Side-chain swaps in a nanobody against a plant peptidylprolyl isomerase

The target was a land-plant peptidylprolyl isomerase. Its site combined aromatic side chains from strands and helices with neighbouring loops.

Target sequence: MGVEKQVIRPGNGPQPRPGQKVTVHCTGYGKNGDLSQKFWSTKDPGQQPFEFTIGKGSVIKGWDEGVLGMQLGEVARLRCSPDYAYGPSGFPAWGIQPNSVLDFEIEVLSAK

Starting nanobody (VHH) sequence: EVQLVESGGGLVQAGGSLRLSCVASGIDLRINKIAWYRQPPGNERDWVATILFGKTEYADSVKGRFTVSRDNAKNTLYLQMNSLEPEDTATYYCWDDTRRIWGQGTLVTVSS

The predicted pose of the binder on its target:
């Protein structure tokens, strides 16, 4: 349980340190229980890369733990158990069903 | 420190408007499921609205009257309440579903 990472493209450089501001592109999958179905992306029209403080519990556990293990420039697919994502309530407006496993394809753009 | 702090409550006439603020510390408002709840005097807390990735779900009782918005630069969530009715009288709370943290609440009183 938790978050499992599958590397798509290896990075080139160090992993982010806790407390750094990390900027990522992210695409979320798992719409209506289907891990092949996208529900949201930073690459969608009107969206932009996502900046957050890593390793401080400011985001869902799947991102906080999963991205901490990624190198700068790495692209990976993070598979998050429900308790590492949106739990038993989900979020129906995005098609995130109760107790959904979600995948997030993440590219680490910078850490500063 | 991790916390949610609500403000903006007060006394307002029926038919009026009020905007509540929820300032988050140590909690990212974009990826985490954040909700507004309200507790009428002598009653249980009722769900009002939840936002995730820019989509908001509303309770039927407030649809069309209440609007959630977010200021990412200030890490602040807003609840714009229009066409207020005496039945909207309650203490309003922010809730972070991911970390299961409540704010301290802000009292809204709607008079006839």
């Amino acid at each position: 349980m938790g978050v499992e990472k599958q590397v798509i493209r290896p990075g080139n450089g160090p992993q982010p340190r806790p407390g750094q501001k990390v900027t990522v592109h992210c695409t979320g999958y798992g719409k209506n229980g289907d891990l092949s179905q996208k529900f949201w992306s930073t690459k969608d029209p009107g969206q932009q890369p996502f900046e957050f403080t890593i390793g401080k519990g400011s985001v869902i556990k799947g991102w906080d733990e999963g991205v901490l293990g990624m190198q700068l420039g790495e692209v990976a697919r993070l598979r998050c158990s429900p308790d590492y994502a949106y739990g038993p309530s989900g979020f129906p407006a995005w098609g995130i069903q109760p107790n959904s496993v979600l995948d997030f394809e993440i590219e680490v753009l910078s850490a500063k | 420190e991790v916390q949610l702090v609500e403000s903006g409550g007060g006394l307002v006439q029926a038919g009026g408007s009020l905007r509540l603020s929820c300032v988050a510390s140590g909690i990212d408002l974009r990826i985490n499921k954040i909700a507004w709840y309200r507790q009428p005097p002598g009653n249980e807390r009722d769900w009002v609205a939840t936002i995730l990735f820019g989509k908001t779900e509303y309770a039927d009782s407030v649809k069309g009257r209440f609007t959630v918005s977010r200021d990412n630069a200030k890490n602040t969530l807003y609840l714009q309440m229009n066409s207020l009715e005496p039945e909207d009288t309650a203490t309003y709370y922010c809730w972070d579903d991911t970390r299961r943290i409540w704010g301290q609440g802000t009292l809204v009183t709607v008079s006839s």

All structures and interface effects were predicted computationally, not measured. Each step was compared with the best design so far, called the reference. Numbering is sequential along each chain and follows no antibody scheme.

1. N32I/D97Q replaced CDR1 Asn32, which hydrogen-bonded to the target's Ser58 backbone and lay against Val59, and CDR3 Asp97, which grazed target Ser89. The predicted consequence was greatly weakened binding. Ile32 met target Val59 and Ile60, and Gln97 bonded to target Ser89, but these contacts probably could not repay the lost backbone hydrogen bond.

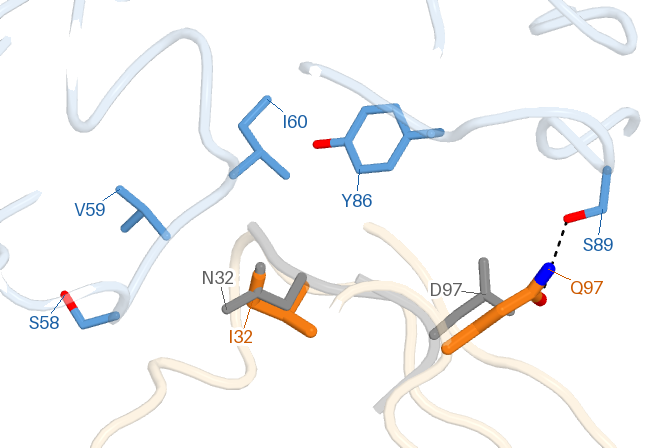
N32I/D97Q near target Ser58, Val59, Ile60 and Ser89, with old side chains gray, new ones orange and target residues blue. The close-ups each come from a single predicted structure, whose polar contacts are dashed; the text goes by what most predictions agree on, which may be fewer bonds.

2. D28S/T56S changed CDR1 Asp28, which rested on target Phe50 and bonded backbone to backbone with target Ser58, and CDR2 Thr56, which had no lasting contact. The variant gained predicted affinity and became the reference. Ser28 kept the backbone bond, and Ser56 brushed target Phe91. Binder Arg30 newly reached target Gln48 and Pro49, and binder Lys33 bonded to the target's Tyr86 backbone, suggesting that CDR1 had settled more closely.

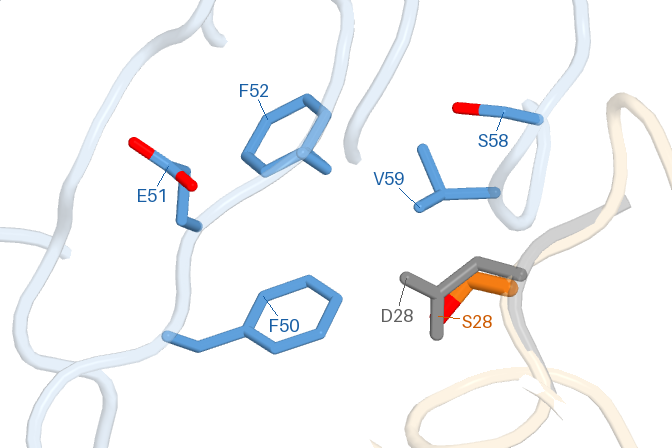
D28S beside target Phe50, Ser58 and Val59.

3. F53D/S56R altered CDR2, where Phe53 nestled among target Phe39, Trp40, Tyr86 and Trp94, and Ser56 skimmed target Phe91. The pair counted as a heavy loser for predicted binding. Asp53 retained only target Trp94, and Arg56 found no steady partner. A carboxylate was probably a poor substitute for a ring in this aromatic cluster.

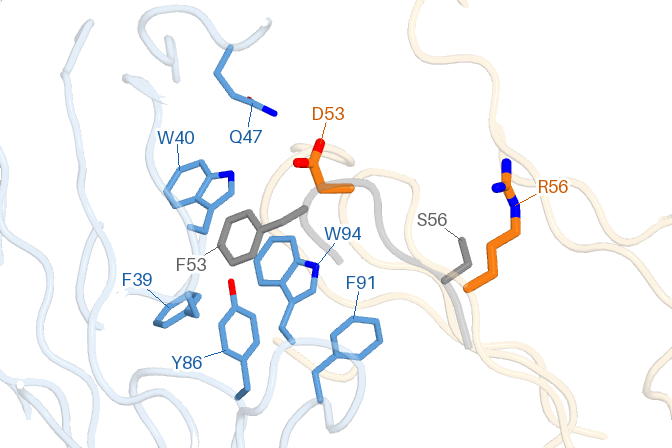
F53D/S56R with target Phe39, Trp40, Tyr86, Phe91 and Trp94.

4. S28V/L52Q replaced Ser28, the backbone partner of target Ser58, and CDR2 Leu52, which sat against target Tyr86, Phe91 and Trp94 and bonded to the last through its own backbone. In essence, the swaps pushed predicted binding sharply downward. The binder could not be placed reliably, so contacts offered no explanation, although polar glutamine may have suited the aromatic surface poorly.

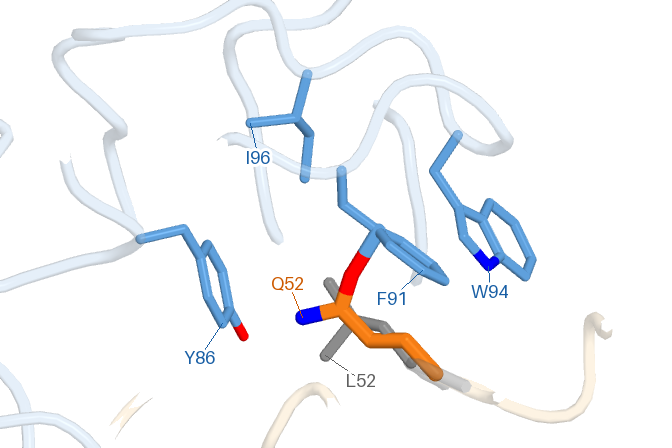
L52Q with target Tyr86, Phe91 and Trp94.

5. T98D/R99S changed CDR3, where Thr98 leaned on target Ile60 and Arg99 bonded to the target's Gly57 backbone. This left the nanobody a weaker predicted binder. Asp98 kept the packing and formed a salt bridge with target Lys61, while Ser99 disengaged. Losing arginine's long reach may have outweighed the new charge pair.

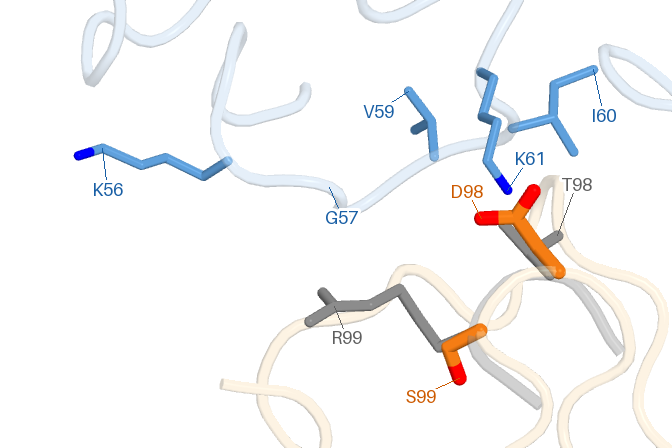
T98D/R99S near target Gly57, Ile60 and Lys61.

6. L52E/F53L replaced the adjacent CDR2 residues that together covered target Phe39, Trp40, Tyr86, Phe91 and Trp94. With these swaps, the complex was expected to be far less stable. No dependable binding arrangement emerged. Burying glutamate among aromatic rings was a plausible cost, though its effect could not be separated from losing the phenylalanine.

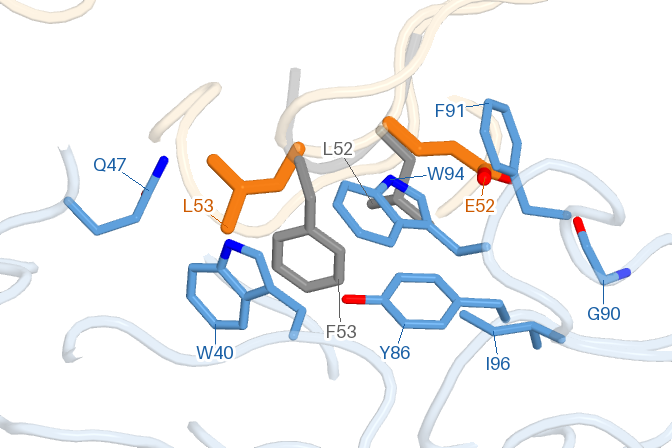
L52E/F53L laid onto the reference pose, near target Trp40, Tyr86, Phe91 and Trp94.

7. G26Q/I31M altered CDR1. Gly26 grazed target Gly57 and Ser58, while Ile31 fitted against target Phe50, Val59, Ile60 and Trp63, its backbone bonded to target Tyr86. The consequence was weakened binding in the prediction. Gln26 stayed peripheral, and Met31 reached target Trp40 but left Val59 and Ile60. The longer, flexible chain perhaps filled this hydrophobic pocket less snugly.

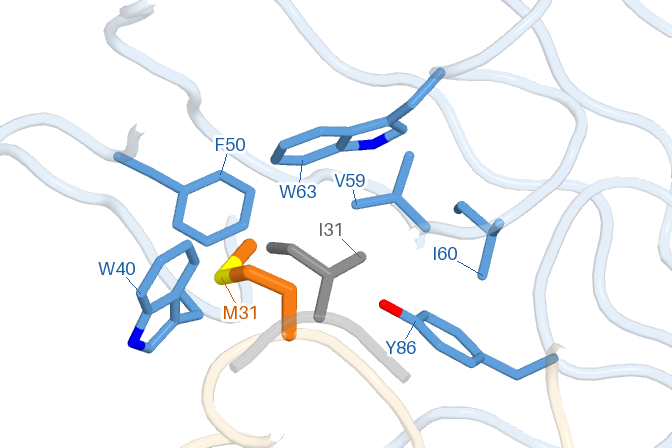
I31M among target Trp40, Phe50, Val59, Ile60 and Trp63.

8. I31L/K33L replaced Ile31 in that pocket and CDR1 Lys33, which bonded to target Ser89 and the backbones of target Tyr86 and Gly90. The variant showed a large loss of predicted affinity. Leu31 kept most pocket contacts, but Leu33 merely rested on target Tyr86. Removing lysine's hydrogen-bonding amine probably contributed.

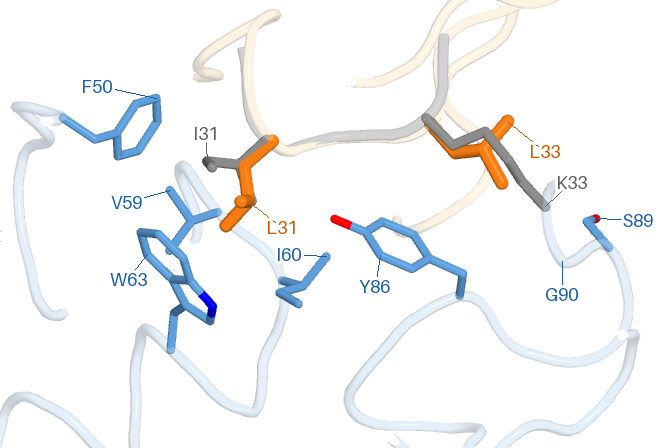
I31L/K33L with target Phe50, Trp63, Tyr86, Ser89 and Gly90.

9. R30K/G54D changed CDR1 Arg30, which contacted the target from Gln47 through Phe50, and CDR2 Gly54, which had no regular partner. The pair was a winner for predicted binding and became the reference, retaining D28S/T56S. Lys30 kept the packing on target Phe50 and the hydrogen bond to target Gln47, to which Asp54 now also bonded. Holding this glutamine from both loops may have helped, but neither swap was tested alone.

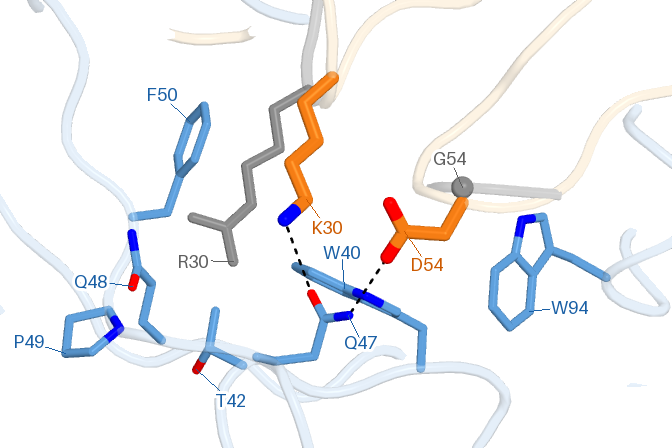
R30K/G54D near target Gln47, Gln48, Pro49 and Phe50.

10. G26S/I31L replaced Gly26, at the fringe of target Gly57 and Ser58, and Ile31, now seated on target Phe50, Val59 and Trp63. Overall, the swaps drove predicted binding steeply downward. Ser26 remained marginal. Leu31 added target Phe52 but lost its backbone bond to target Tyr86, and binder Lys30 lost its bond to target Gln47. Leucine's different branching may have shifted the loop.

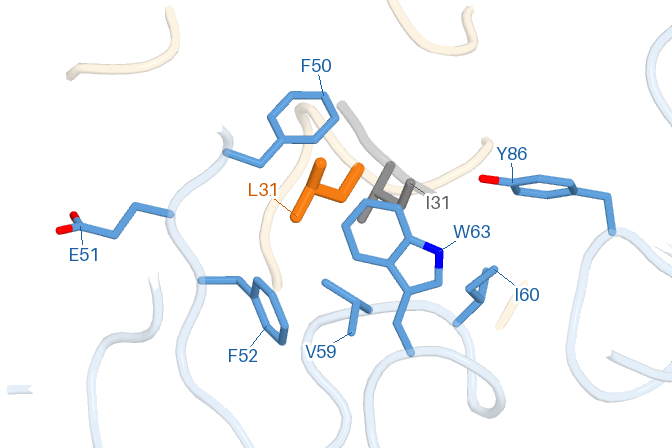
I31L among target Phe50, Phe52, Val59, Trp63 and Tyr86.

11. I31L/R99K changed the same pocket residue along with Arg99, which bonded to the backbones of target Lys56 and Gly57. This left a much weaker predicted binder. Leu31 again reached target Phe52, losing target Trp63 and Tyr86, while Lys99 touched target Gly57 without the hydrogen bonds. Either swap could have loosened the fit.

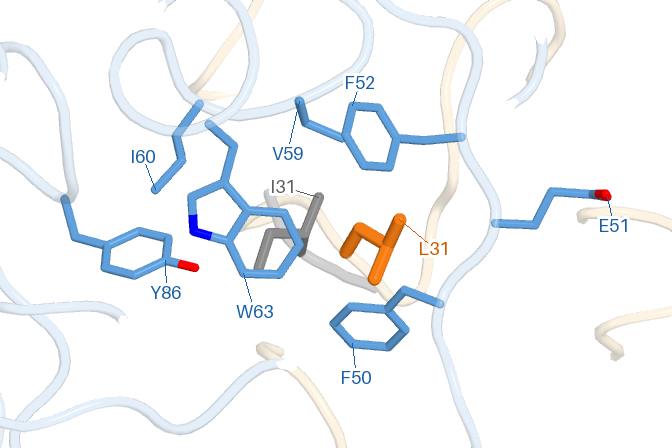
I31L beside target Phe50, Phe52, Trp63 and Tyr86.

12. T98V/R99K replaced Thr98, now only brushing target Val59 and Ile60, and Arg99, the partner of target Lys56 and Gly57. Given these swaps, the modelled complex was less stable. Val98 packed against target Ile60 and Tyr86, and Lys99 bonded to the backbones of target Gly57 and Val59. Losing the bond to target Lys56 may have mattered, but the contacts gave no clear explanation.

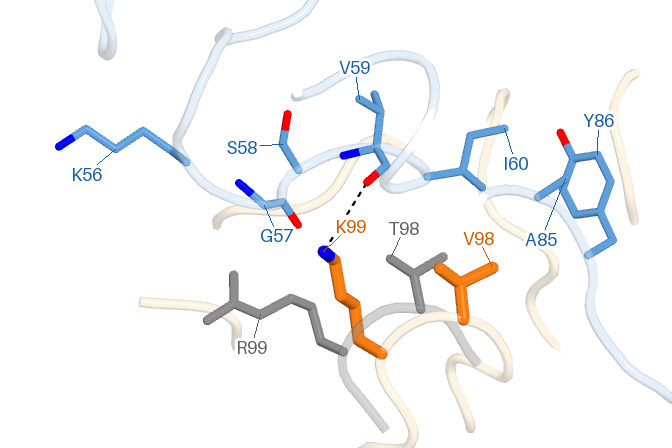
T98V/R99K near target Lys56, Gly57, Val59, Ile60 and Tyr86.

13. L52T/F53S exchanged Leu52, lying on target Tyr86, Phe91 and Trp94, and Phe53, lying on target Phe39, Trp40 and Trp94. The computed consequence was severely weakened binding. The binder's placement became uncertain, plausibly because small polar side chains could not cover so broad an aromatic surface.

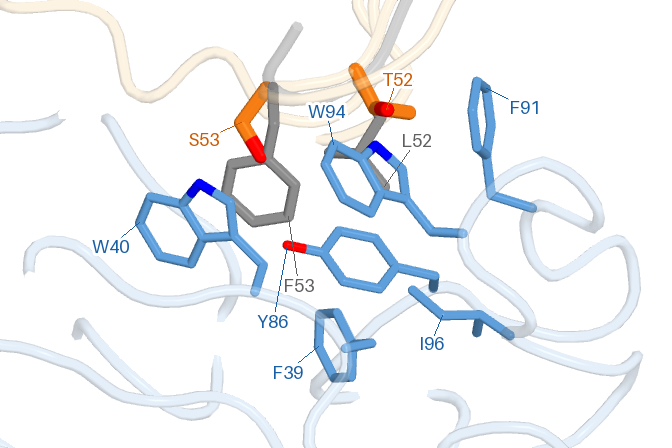
L52T/F53S laid onto the reference pose, with target Phe39, Trp40, Tyr86, Phe91 and Trp94.

14. I27Q/K55M changed CDR1 Ile27, which grazed target Ser58, and CDR2 Lys55, which lay along target Ala93 and Trp94 and bonded to the alanine's backbone. The variant suffered a large loss of predicted affinity. Met55 touched target Phe91 and Trp94 but lacked that bond. Gln27 bonded to target Thr53, while binder Ser28 and Asn32 lost bonds to target Ser58 and Ile60, respectively, suggesting a displaced CDR1.

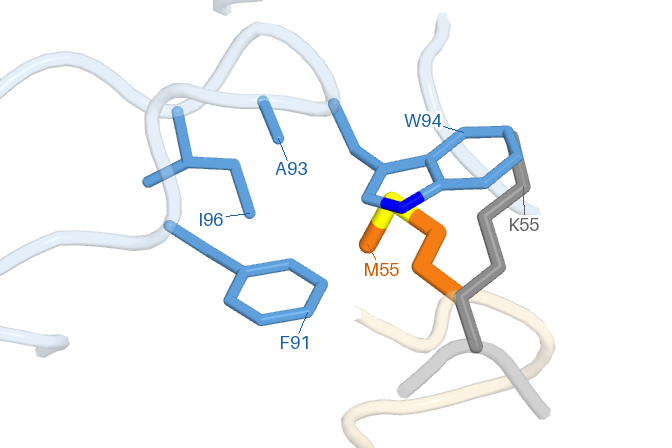
K55M beside target Phe91, Ala93 and Trp94.

15. E57Y/T98Y replaced CDR2 Glu57, which rested on target Phe91 and bonded to the target's Ala93 backbone, and Thr98, at the edge of target Val59 and Ile60. The pair was a major loser for predicted binding. Tyr57 made no lasting contact, while Tyr98 reached target Lys61 and Asp83. Binder Asn32 lost target Val59 and Ile60, so the bulky rings may have disturbed the wider interface.

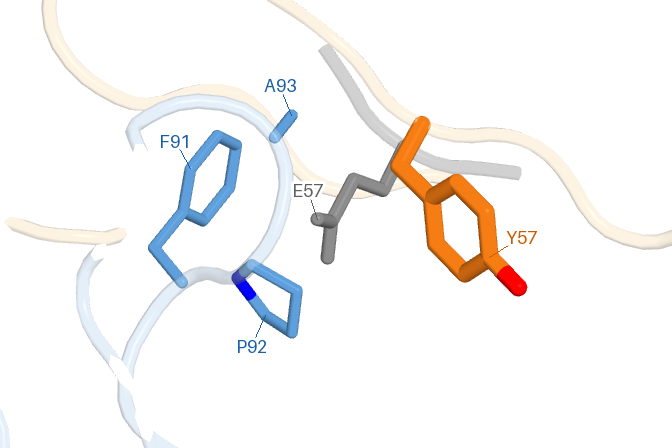
E57Y near target Phe91, Pro92 and Ala93.

16. N32Q/L52T altered Asn32, which bonded to the backbones of target Ser58 and Ile60, and Leu52, set against target Tyr86, Phe91 and Trp94. In short, the swaps pushed predicted binding far downward. No trustworthy placement was found. Threonine may have been too short and polar for the aromatic patch, and glutamine too long for asparagine's bonds.

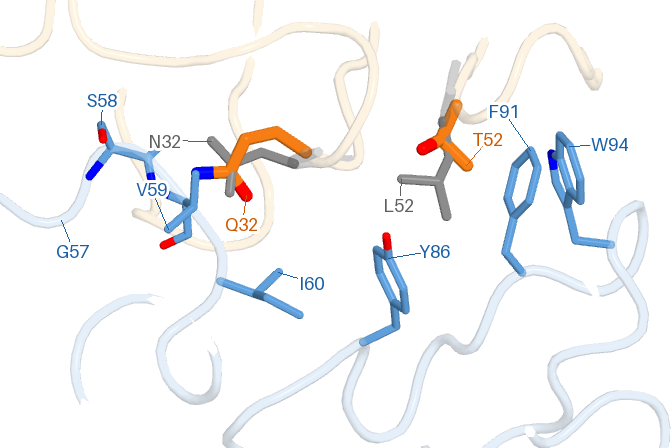
N32Q/L52T with target Ser58, Ile60, Tyr86, Phe91 and Trp94.

17. I31P/F53I replaced Ile31, against target Phe50, Val59 and Trp63, and Phe53, against target Phe39, Trp40 and Trp94. This left the nanobody a weaker binder in the prediction. Pro31 preserved the pocket contacts and the backbone bond to target Tyr86, whereas Ile53 lost target Phe39. Reduced aromatic packing or proline's rigidity could have been responsible.

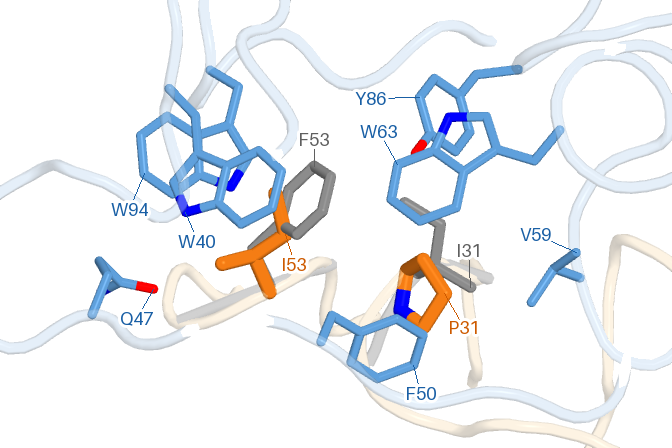
I31P/F53I among target Trp40, Phe50, Val59, Trp63 and Trp94.

The best design was the reference from step 9, carrying D28S/R30K/G54D/T56S. It was predicted to bind better than the starting nanobody, and its interface was modelled with confidence.

Final sequence: EVQLVESGGGLVQAGGSLRLSCVASGISLKINKIAWYRQPPGNERDWVATILFDKSEYADSVKGRFTVSRDNAKNTLYLQMNSLEPEDTATYYCWDDTRRIWGQGTLVTVSS

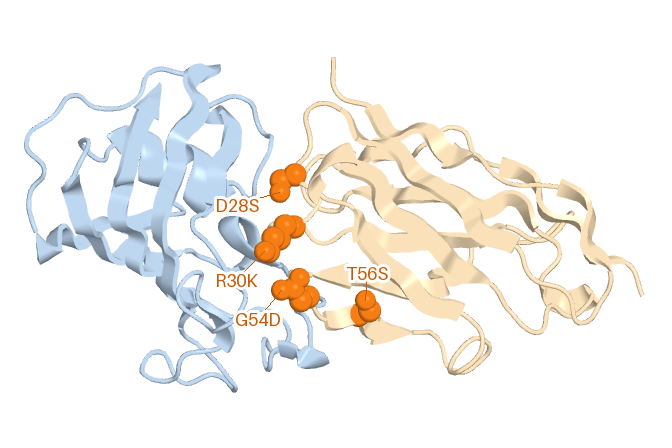
The whole final complex, with the target pale blue, the binder pale orange and side chains that differ from the start as orange spheres.

The predictions favored hydrophobic side chains of particular shapes at the core: binder Ile31 against target Phe50, Val59 and Trp63, binder Leu52 against target Tyr86, Phe91 and Trp94, and binder Phe53 against target Phe39, Trp40 and Trp94. Around these, they favored polar side chains able to hydrogen-bond to the target's backbone. Binder Asn32 served target Ser58 and Ile60, binder Lys33 served target Tyr86 and Gly90, binder Lys55 and Glu57 served target Ala93, and binder Arg99 served target Lys56 and Gly57. The predicted gains came at the rim, from serines at binder positions 28 and 56 and from binder Lys30 and Asp54 sharing target Gln47.

Because swaps always came in pairs, preferences at single positions remained inferences. Within that limit, the predictions argued against polar or charged residues at binder positions 52 and 53, against replacing Ile31 even with leucine, and against trading hydrogen bonds to the target's backbone for extra hydrophobic contact or a salt bridge.